# Design review: a minibinder against a bacterial DUF5615 domain-containing protein

The target was a bacterial DUF5615 domain-containing protein.

Target sequence: MELFIDECLSPSLAAELNATGFHVAQHPRDFGGLGDPDHVVLRRCVDNNLVIVTQNARDFRALVATEEIHPGLIILPVAGKARSKELVEQAIAFLHTLGDPMMVMINSVLEITSNGSMRLYDLPVDD

Starting binder sequence: MNKKELEELEREMLEKVKDKPPSWRNAVEDFFANARRKMKEKGLDYLGSKDKRKLLKEIPAVVFPDFTDEEEKRNIFFFFIDELRKV

Predicted complex (target, then binder):
């Protein structure tokens, strides 16, 4: 998968995901994007089709909901690096059961709880 | 998007895929044929945001039958995403 790792998550999470050889993960520290305002972050992710990974559910749900077509949002629980990597890998495995993870995530939010439960839903909500 | 805007977008996308294999031209034509069919069936003169999102969800059913390579399916899917995001 191609992922944007929110600045409040560890840069080593991105490095470890890249080291697997199965993902491309970007962290703002790695391209000089620390402190970028939310609209700059959103534009980067939309323009490059990067799935956003964050612990900040409220702000990032509101952020992606402003886009008609967004690449998707993965919300992690508050956890350490090792657990966060484990949960991201479990989330990607779950998405593979549904199809290509990058296609499945279009206009979608995947929320993950500390116990590993997952909820996938659309934003914006379709009737 | 009104009908004129749909025709213009299809023309632009056909030009962008002119050097791709014939399956890409077929995919563009099939996507826009589906869009026009929906407009006609619902009596629409305009496709709004909900219509656009529904058309995107239909891409696998409408476009992918002409493809066997998973990487090529992903590439053409995001070609549509990027082009539709502009309008």
């Amino acid at each position: 998968m191609e992922l944007f790792i929110d600045e409040c998550l560890s840069p080593s999470l991105a490095a470890e995901l890249n080291a697997t050889g199965f993902h491309v993960a970007q962290h703002p520290r790695d391209f000089g994007g620390l402190g970028d305002p939310d609209h700059v972050v959103l534009r980067r992710c939309v323009d490059n089709n990067l799935v956003i990974v964050t612990q900040n559910a409220r702000d990032f749900r509101a952020l992606v909901a402003t886009e008609e077509i967004h690449p998707g949002l993965i919300i992690l629980p508050v956890a350490g690096k090792a657990r966060s990597k484990e949960l991201v890998e479990q989330a990607i495995a779950f998405l593979h059961t549904l199809g290509d993870p990058m296609m499945v995530m279009i206009n979608s939010v995947l929320e993950i709880t500390s116990n590993g439960s997952m909820r996938l839903y659309d934003l914006p909500v379709d009737d | 998007m009104n009908k004129k805007e749909l025709e213009e977008l299809e023309r632009e996308m056909l030009e962008k895929v002119k050097d791709k294999p014939p399956s890409w031209r077929n995919a563009v034509e099939d996507f826009f044929a589906n869009a026009r069919r929906k407009m006609k069936e619902k009596g629409l003169d305009y496709l709004g945001s909900k219509d656009k999102r529904k058309l995107l969800k239909e891409i696998p059913a409408v476009v992918f039958p002409d493809f066997t390579d998973e990487e090529e399916k992903r590439n053409i899917f995001f070609f549509f995403i990027d082009e539709l995001r502009k309008v």

All structures and binding changes described here were predicted by computation, and none was measured in the lab.

## Helix 4, helix 3 and the loop between them

With R85H, the binder was predicted to bind far less avidly than the starting design, which served as the first reference. R85, on binder helix 4, had hydrogen-bonded to target N49 and to the backbone of target V46 and I69, while resting against V46. Histidine is shorter and usually uncharged, so it probably could not span those partners. The variant could not be placed reliably on the target, leaving its contacts unknown, and it was dropped.

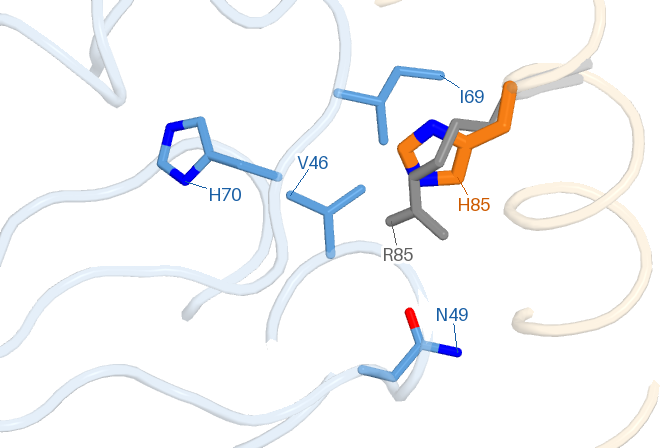
R85H is shown with target V46, N49, I69 and H70, with the old side chain in gray, the new one in orange and the target's residues in blue. The close-ups each come from a single predicted structure, whose polar contacts are dashed; the text goes by what most predictions agree on, which may be fewer bonds.

The next substitution was S49R, and predicted binding stayed about the same. On binder helix 3, S49 had touched target E68 and hydrogen-bonded to it. Arginine remained against E68 and formed a salt bridge instead. One polar interaction apparently replaced another of similar worth, and the reference kept its serine.

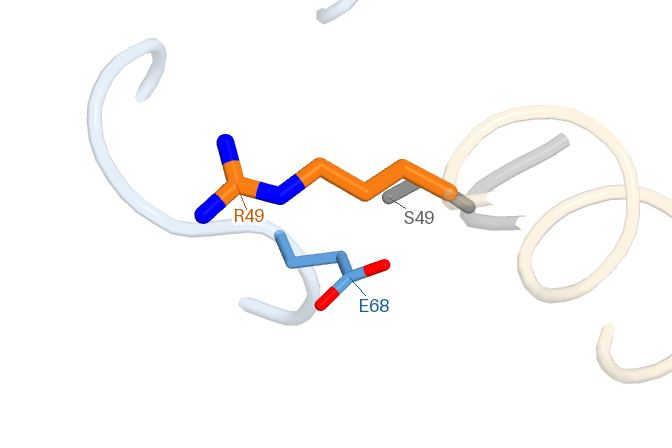
S49R is shown with target E68.

When the binder took on F64Y+L84R, the computed result was a loss of binding. F64, in the binder loop between helices 3 and 4, had lain against target M103, while L84 on helix 4 only grazed target I69. Both substitutions added polarity near nonpolar target side chains, which may have been unfavorable. The variant yielded no dependable bound structure, neither substitution could be blamed alone, and both were set aside.

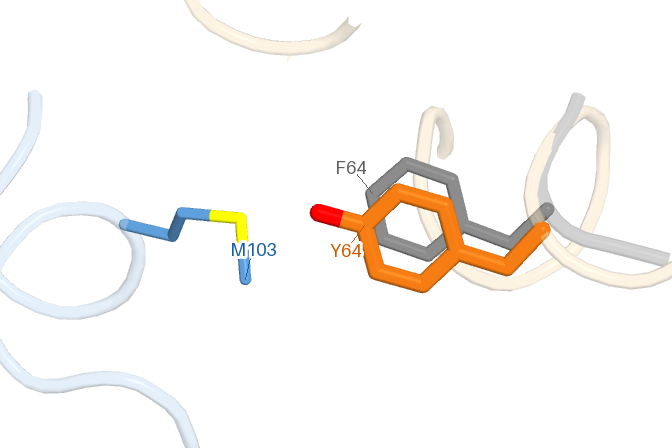
F64Y is shown with target M103.

With I81D, the binder was expected to hold the target far more weakly. Binder I81 had sat against target I69 and I106. A carboxylate between those hydrophobic side chains would give up water without gaining a countercharge, a likely source of the penalty. The variant's position on the target was too uncertain to confirm this, and the reference stood.

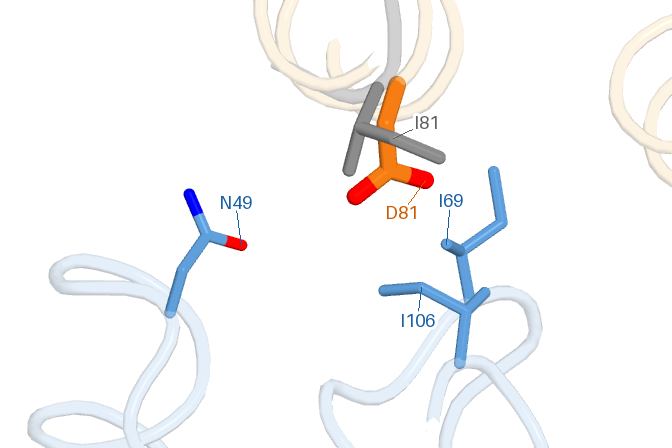
I81D is shown laid onto the earlier design's pose, with target N49, I69 and I106.

The binder then received R74V+F77V, and the modelled outcome was a steep decline. On helix 4, R74 had leaned on target M102, and F77 had covered target M103 and I106. Valine has much less reach than either residue and is a poorer helix former, so lost packing and a less stable helix were both plausible causes. No trustworthy complex emerged to distinguish them, and the pair was not kept.

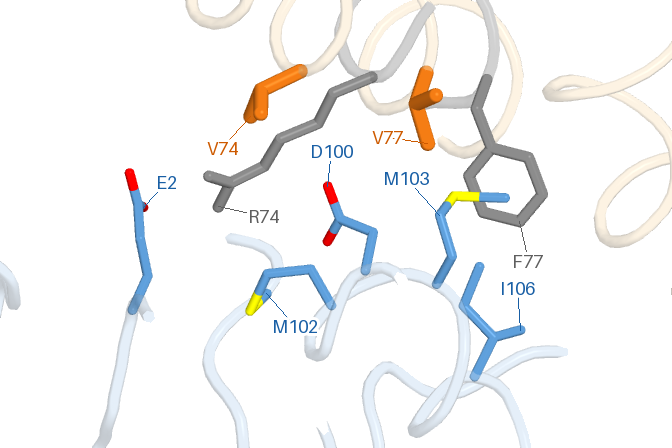
R74V+F77V is shown with target E2, D100, M102, M103 and I106.

When the binder took on I81V, the result was a large improvement in predicted binding. Valine kept the contact with target I106 and gave up the one with I69. On binder helix 3, K57 gained hydrogen bonds to the backbone of target V104 and I106, and R53 came against target N107. Binder K52 stopped packing against target E68 but retained its salt bridge.

A slightly smaller side chain that was still hydrophobic may have let the neighboring helix settle more favorably. That reading also fitted I81D, which had reduced the size but introduced a charge. The I81V variant became the reference.

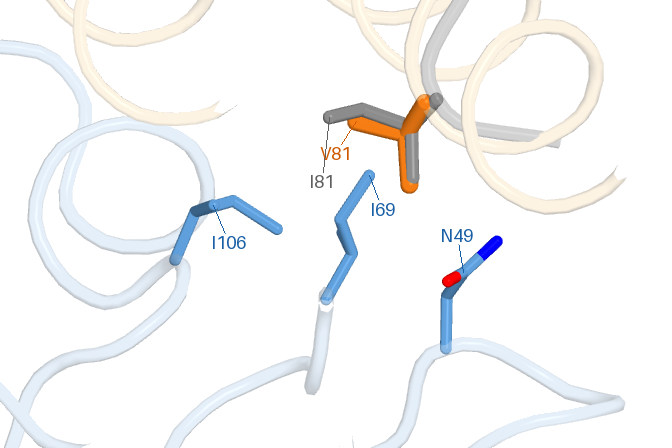
I81V is shown with target N49, I69 and I106.

## The basic face of helix 3 and its neighbors

With K57F+D82Q, the binder was predicted to bind far less avidly than the new reference. Binder K57 had donated hydrogen bonds to target S108 and the backbone of V104 and I106, whereas phenylalanine, which has no side-chain donor, merely brushed I106. Binder D82 had hydrogen-bonded to target N49, and the longer glutamine found no lasting partner. Binder K52 packed against target E68 again, but the lost hydrogen bonds probably outweighed that. Each substitution's share was unresolved, and neither was kept.

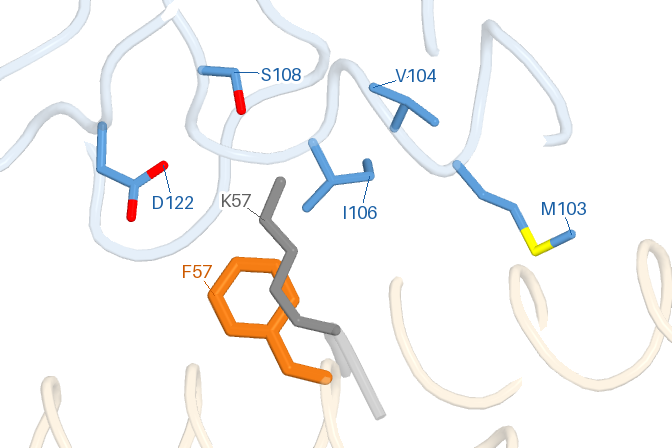
K57F is shown with target M103, V104, I106, S108 and D122.

The next change was K50R, and computed binding was essentially unaltered. Lysine and arginine both lay against target D126. Elsewhere, binder K52 gained packing with target E68 while binder R53 lost it with target N107. Either long, basic side chain seemed to serve at this position, so K50 stayed in the reference.

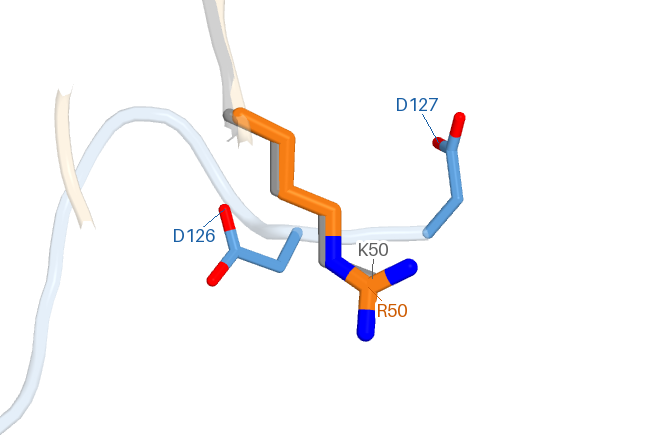
K50R is shown with target D126 and D127.

Giving the binder R53Y+F64V resulted in a large predicted loss of binding. Binder R53 had touched target N107 and P124 and formed a salt bridge with D126, and tyrosine retained only the N107 contact. In the binder loop, valine no longer made the steady contact with target M103 that F64 had. A new salt bridge from binder K50 to target D127 apparently did not compensate. Either substitution could have driven the loss, and the pair was dropped.

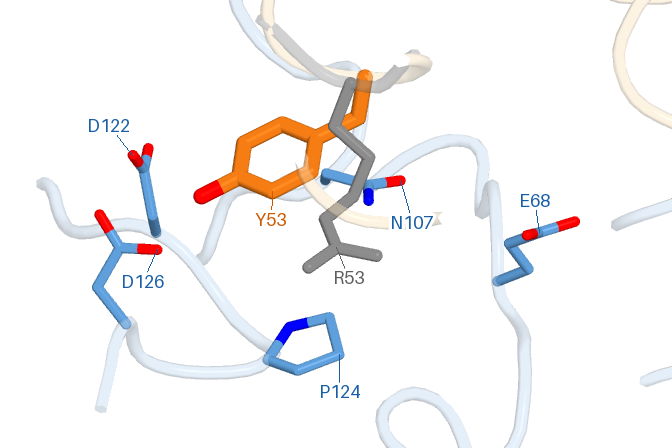
R53Y is shown with target E68, N107, D122, P124 and D126.

With R53F alone, the binder was modelled as binding far more weakly. The ring lay against target N107 and D122, but the P124 contact and the D126 salt bridge were gone, and binder K50 also lost its contact with D126. An aromatic replacement at position 53 was thus costly even with F64 intact. The target's acidic C-terminal stretch appeared to favor a positive charge there, and R53 was retained.

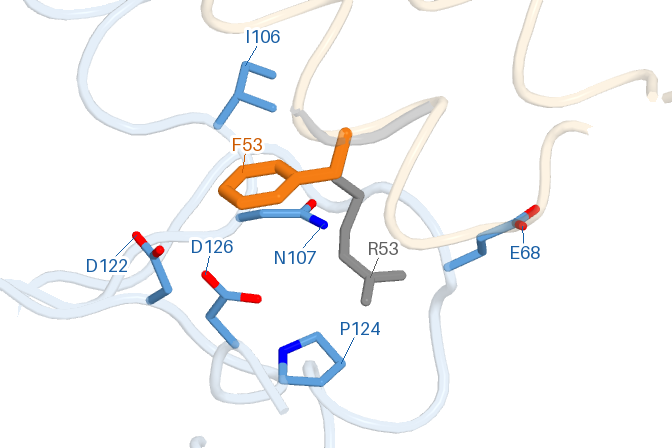
R53F is shown with target E68, I106, N107, D122, P124 and D126.

## Helix 4 and the contacts around target E68

The binder next received F77W, and the predicted outcome was a sharp decline. Binder F77 had fitted against target M103 and I106, where the larger indole may not have had room. No reliable placement was obtained for the variant, so crowding remained a conjecture. Together with the earlier pair containing F77V, this suggested a narrow size preference, and the phenylalanine stayed.

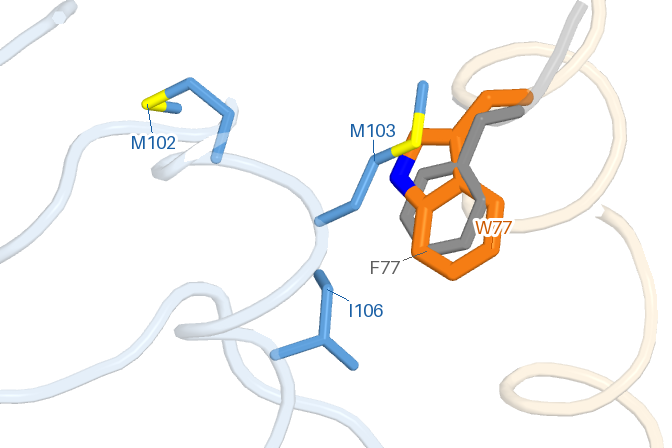
F77W is shown with target M102, M103 and I106.

When the binder took on D82N, the result was an improvement in computed binding. Aspartate and asparagine both hydrogen-bonded to target N49, so the contacts did not explain the gain. A neutral amide may cost less to withdraw from water than a carboxylate of the same length. Length could have mattered too, since glutamine had lost this bond in K57F+D82Q. D82N joined I81V in the reference.

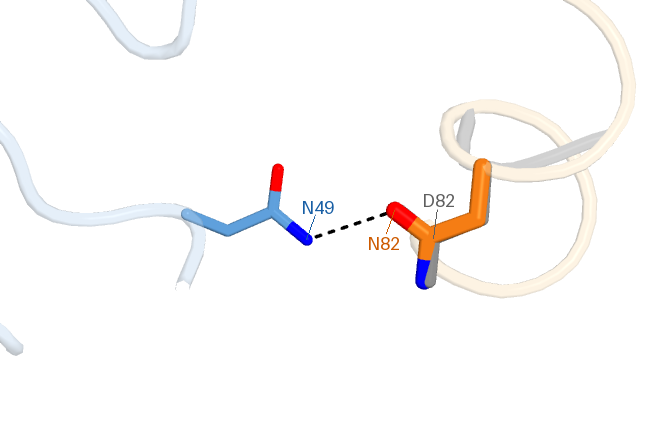
D82N is shown with target N49.

With K52W, the binder was expected to bind much less avidly. Binder K52 had formed a salt bridge with target E68, whereas tryptophan made no persistent contact with the target. Binder R53 picked up a bridge to E68 but left target N107, and binder R85 stopped packing against target I69. A like-charge approach between binder E70 and target D100 also disappeared. The lost lysine and the rearrangement around it probably outweighed that relief, and the variant was discarded.

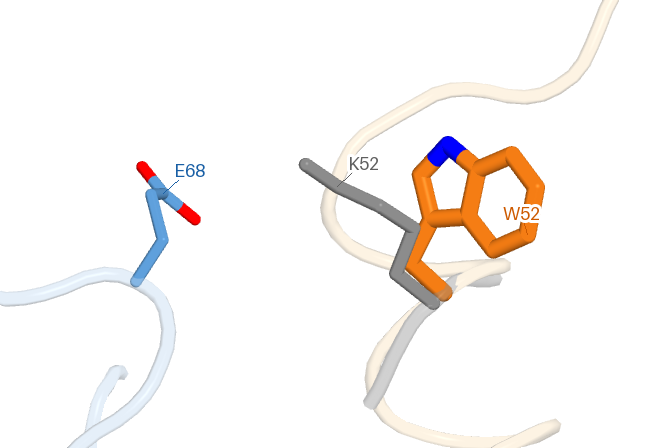
K52W is shown with target E68.

The following variant carried S49K+L84Y, and predicted binding fell steeply. Binder K49 still touched target E68, but it lost serine's hydrogen bond without forming the salt bridge seen with arginine. Binder Y84 pressed against target I69, which leucine had hardly reached. Binder R53 again left target N107, and binder E70 moved away from target D100. Because S49R had been tolerated, the bulky tyrosine was a reasonable suspect, but the missing polar bond could also have mattered. Neither substitution was carried forward.

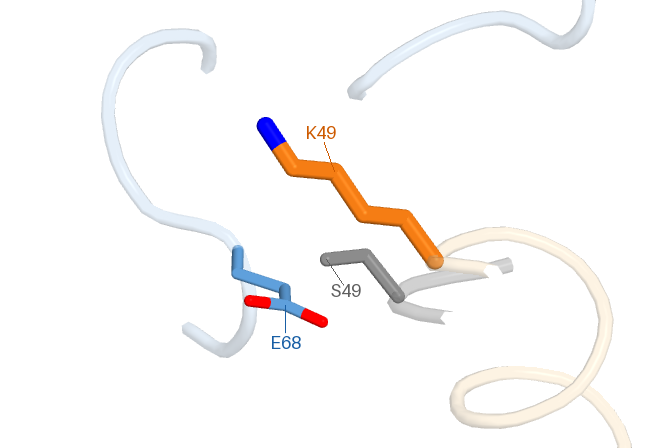
S49K is shown with target E68.

## Helix 2 and the adjoining loop

Giving the binder D30R+K42E resulted in improved predicted binding. Both positions lay on binder helix 2, and neither had a steady contact with the target before or after, so the contacts offered no explanation. The charge reversals might have affected the binder's own fold or its longer-range electrostatics. Neither was tried alone, and both entered the reference.

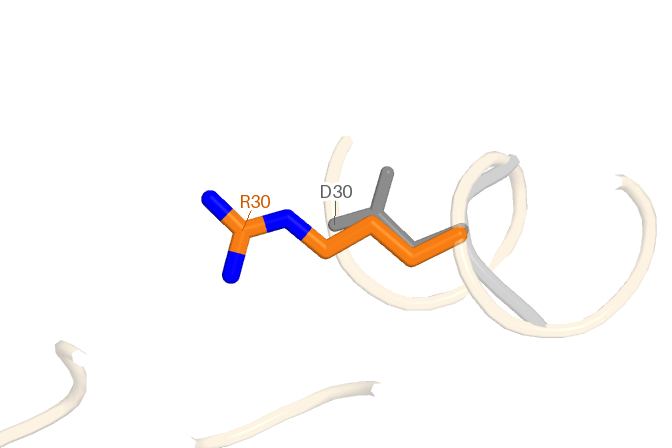
D30R is shown, with no target residue close enough to be drawn.

With D45T, the binder was predicted to bind much as before. Neither aspartate nor threonine engaged the target from this binder loop position, which was consistent with the lack of effect. The reference kept D45.

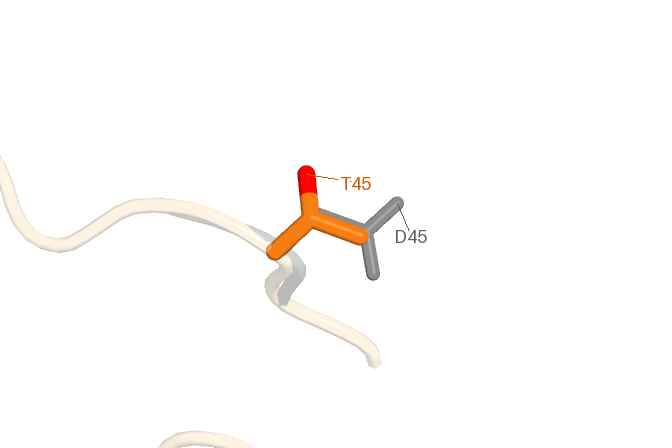
D45T is shown, with no target residue near enough to appear.

## The C-terminal end of helix 4

The binder was given V81M+R85I, and the computed outcome was a large decline. Binder V81 had touched only target I106, and methionine reached I69 and P71 as well. Isoleucine at binder position 85 preserved the packing with target V46 and I69 but lost the hydrogen bonds to their backbone and to N49. Binder R53 also lost target P124, binder K57 lost its bond to target S108, and binder E70 drew away from target D100.

Broader nonpolar contact did not appear to make up for the lost polar bonds. Earlier variants had favored arginine at 85 and a smaller hydrophobic residue at 81, so both substitutions may have contributed. The pair was not kept.

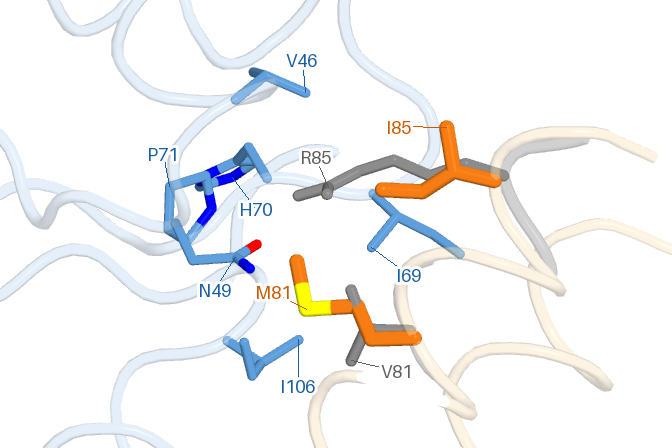
V81M+R85I is shown with target V46, N49, I69, H70, P71 and I106.

## The interface as a whole

The best design carried D30R+K42E+I81V+D82N and was predicted to bind far better than the starting design, with a confidently modelled interface.

Final binder sequence: MNKKELEELEREMLEKVKDKPPSWRNAVERFFANARRKMKEEGLDYLGSKDKRKLLKEIPAVVFPDFTDEEEKRNIFFFFVNELRKV

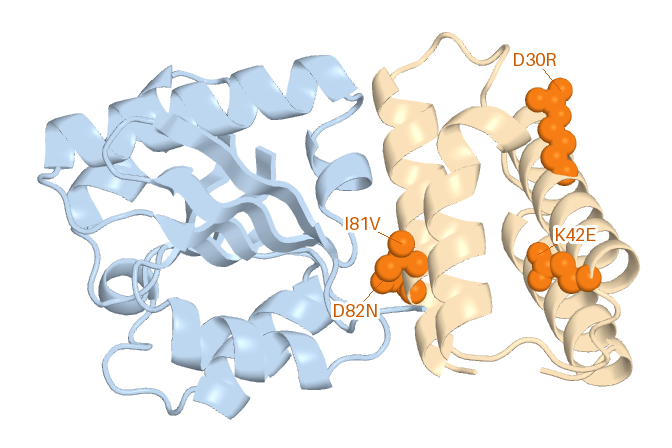
The whole final complex is shown with the target in pale blue, the binder in pale orange and the side chains that differ from the start as orange spheres.

On binder helix 4, the predictions favored closely sized hydrophobic side chains facing target M102, M103 and I106. That meant phenylalanine at 77 and valine at 81, the latter preferred to both isoleucine and aspartate. Binder F64, F78 and L56 added nonpolar contacts, although F64 was changed only in pairs and the other two were never varied. Near target N49, the favored binder residues were a short neutral amide, N82, and a long hydrogen-bond donor, R85, which also reached the target backbone.

On binder helix 3, the predictions favored long, positively charged side chains: K52 for target E68, R53 for target D126 and, on the evidence of a paired variant, K57 for target S108, D122 and the backbone of V104 and I106. Binder positions 49 and 50 tolerated arginine, and the helix 2 charge reversals were favored as a pair.

The changes to avoid, by these predictions, were aromatic rings in place of the basic residues at 52, 53 and probably 57, tryptophan at 77, a negative charge at 81, and shorter replacements for R85. Larger residues at 84 also warranted caution, although they were seen only alongside other substitutions.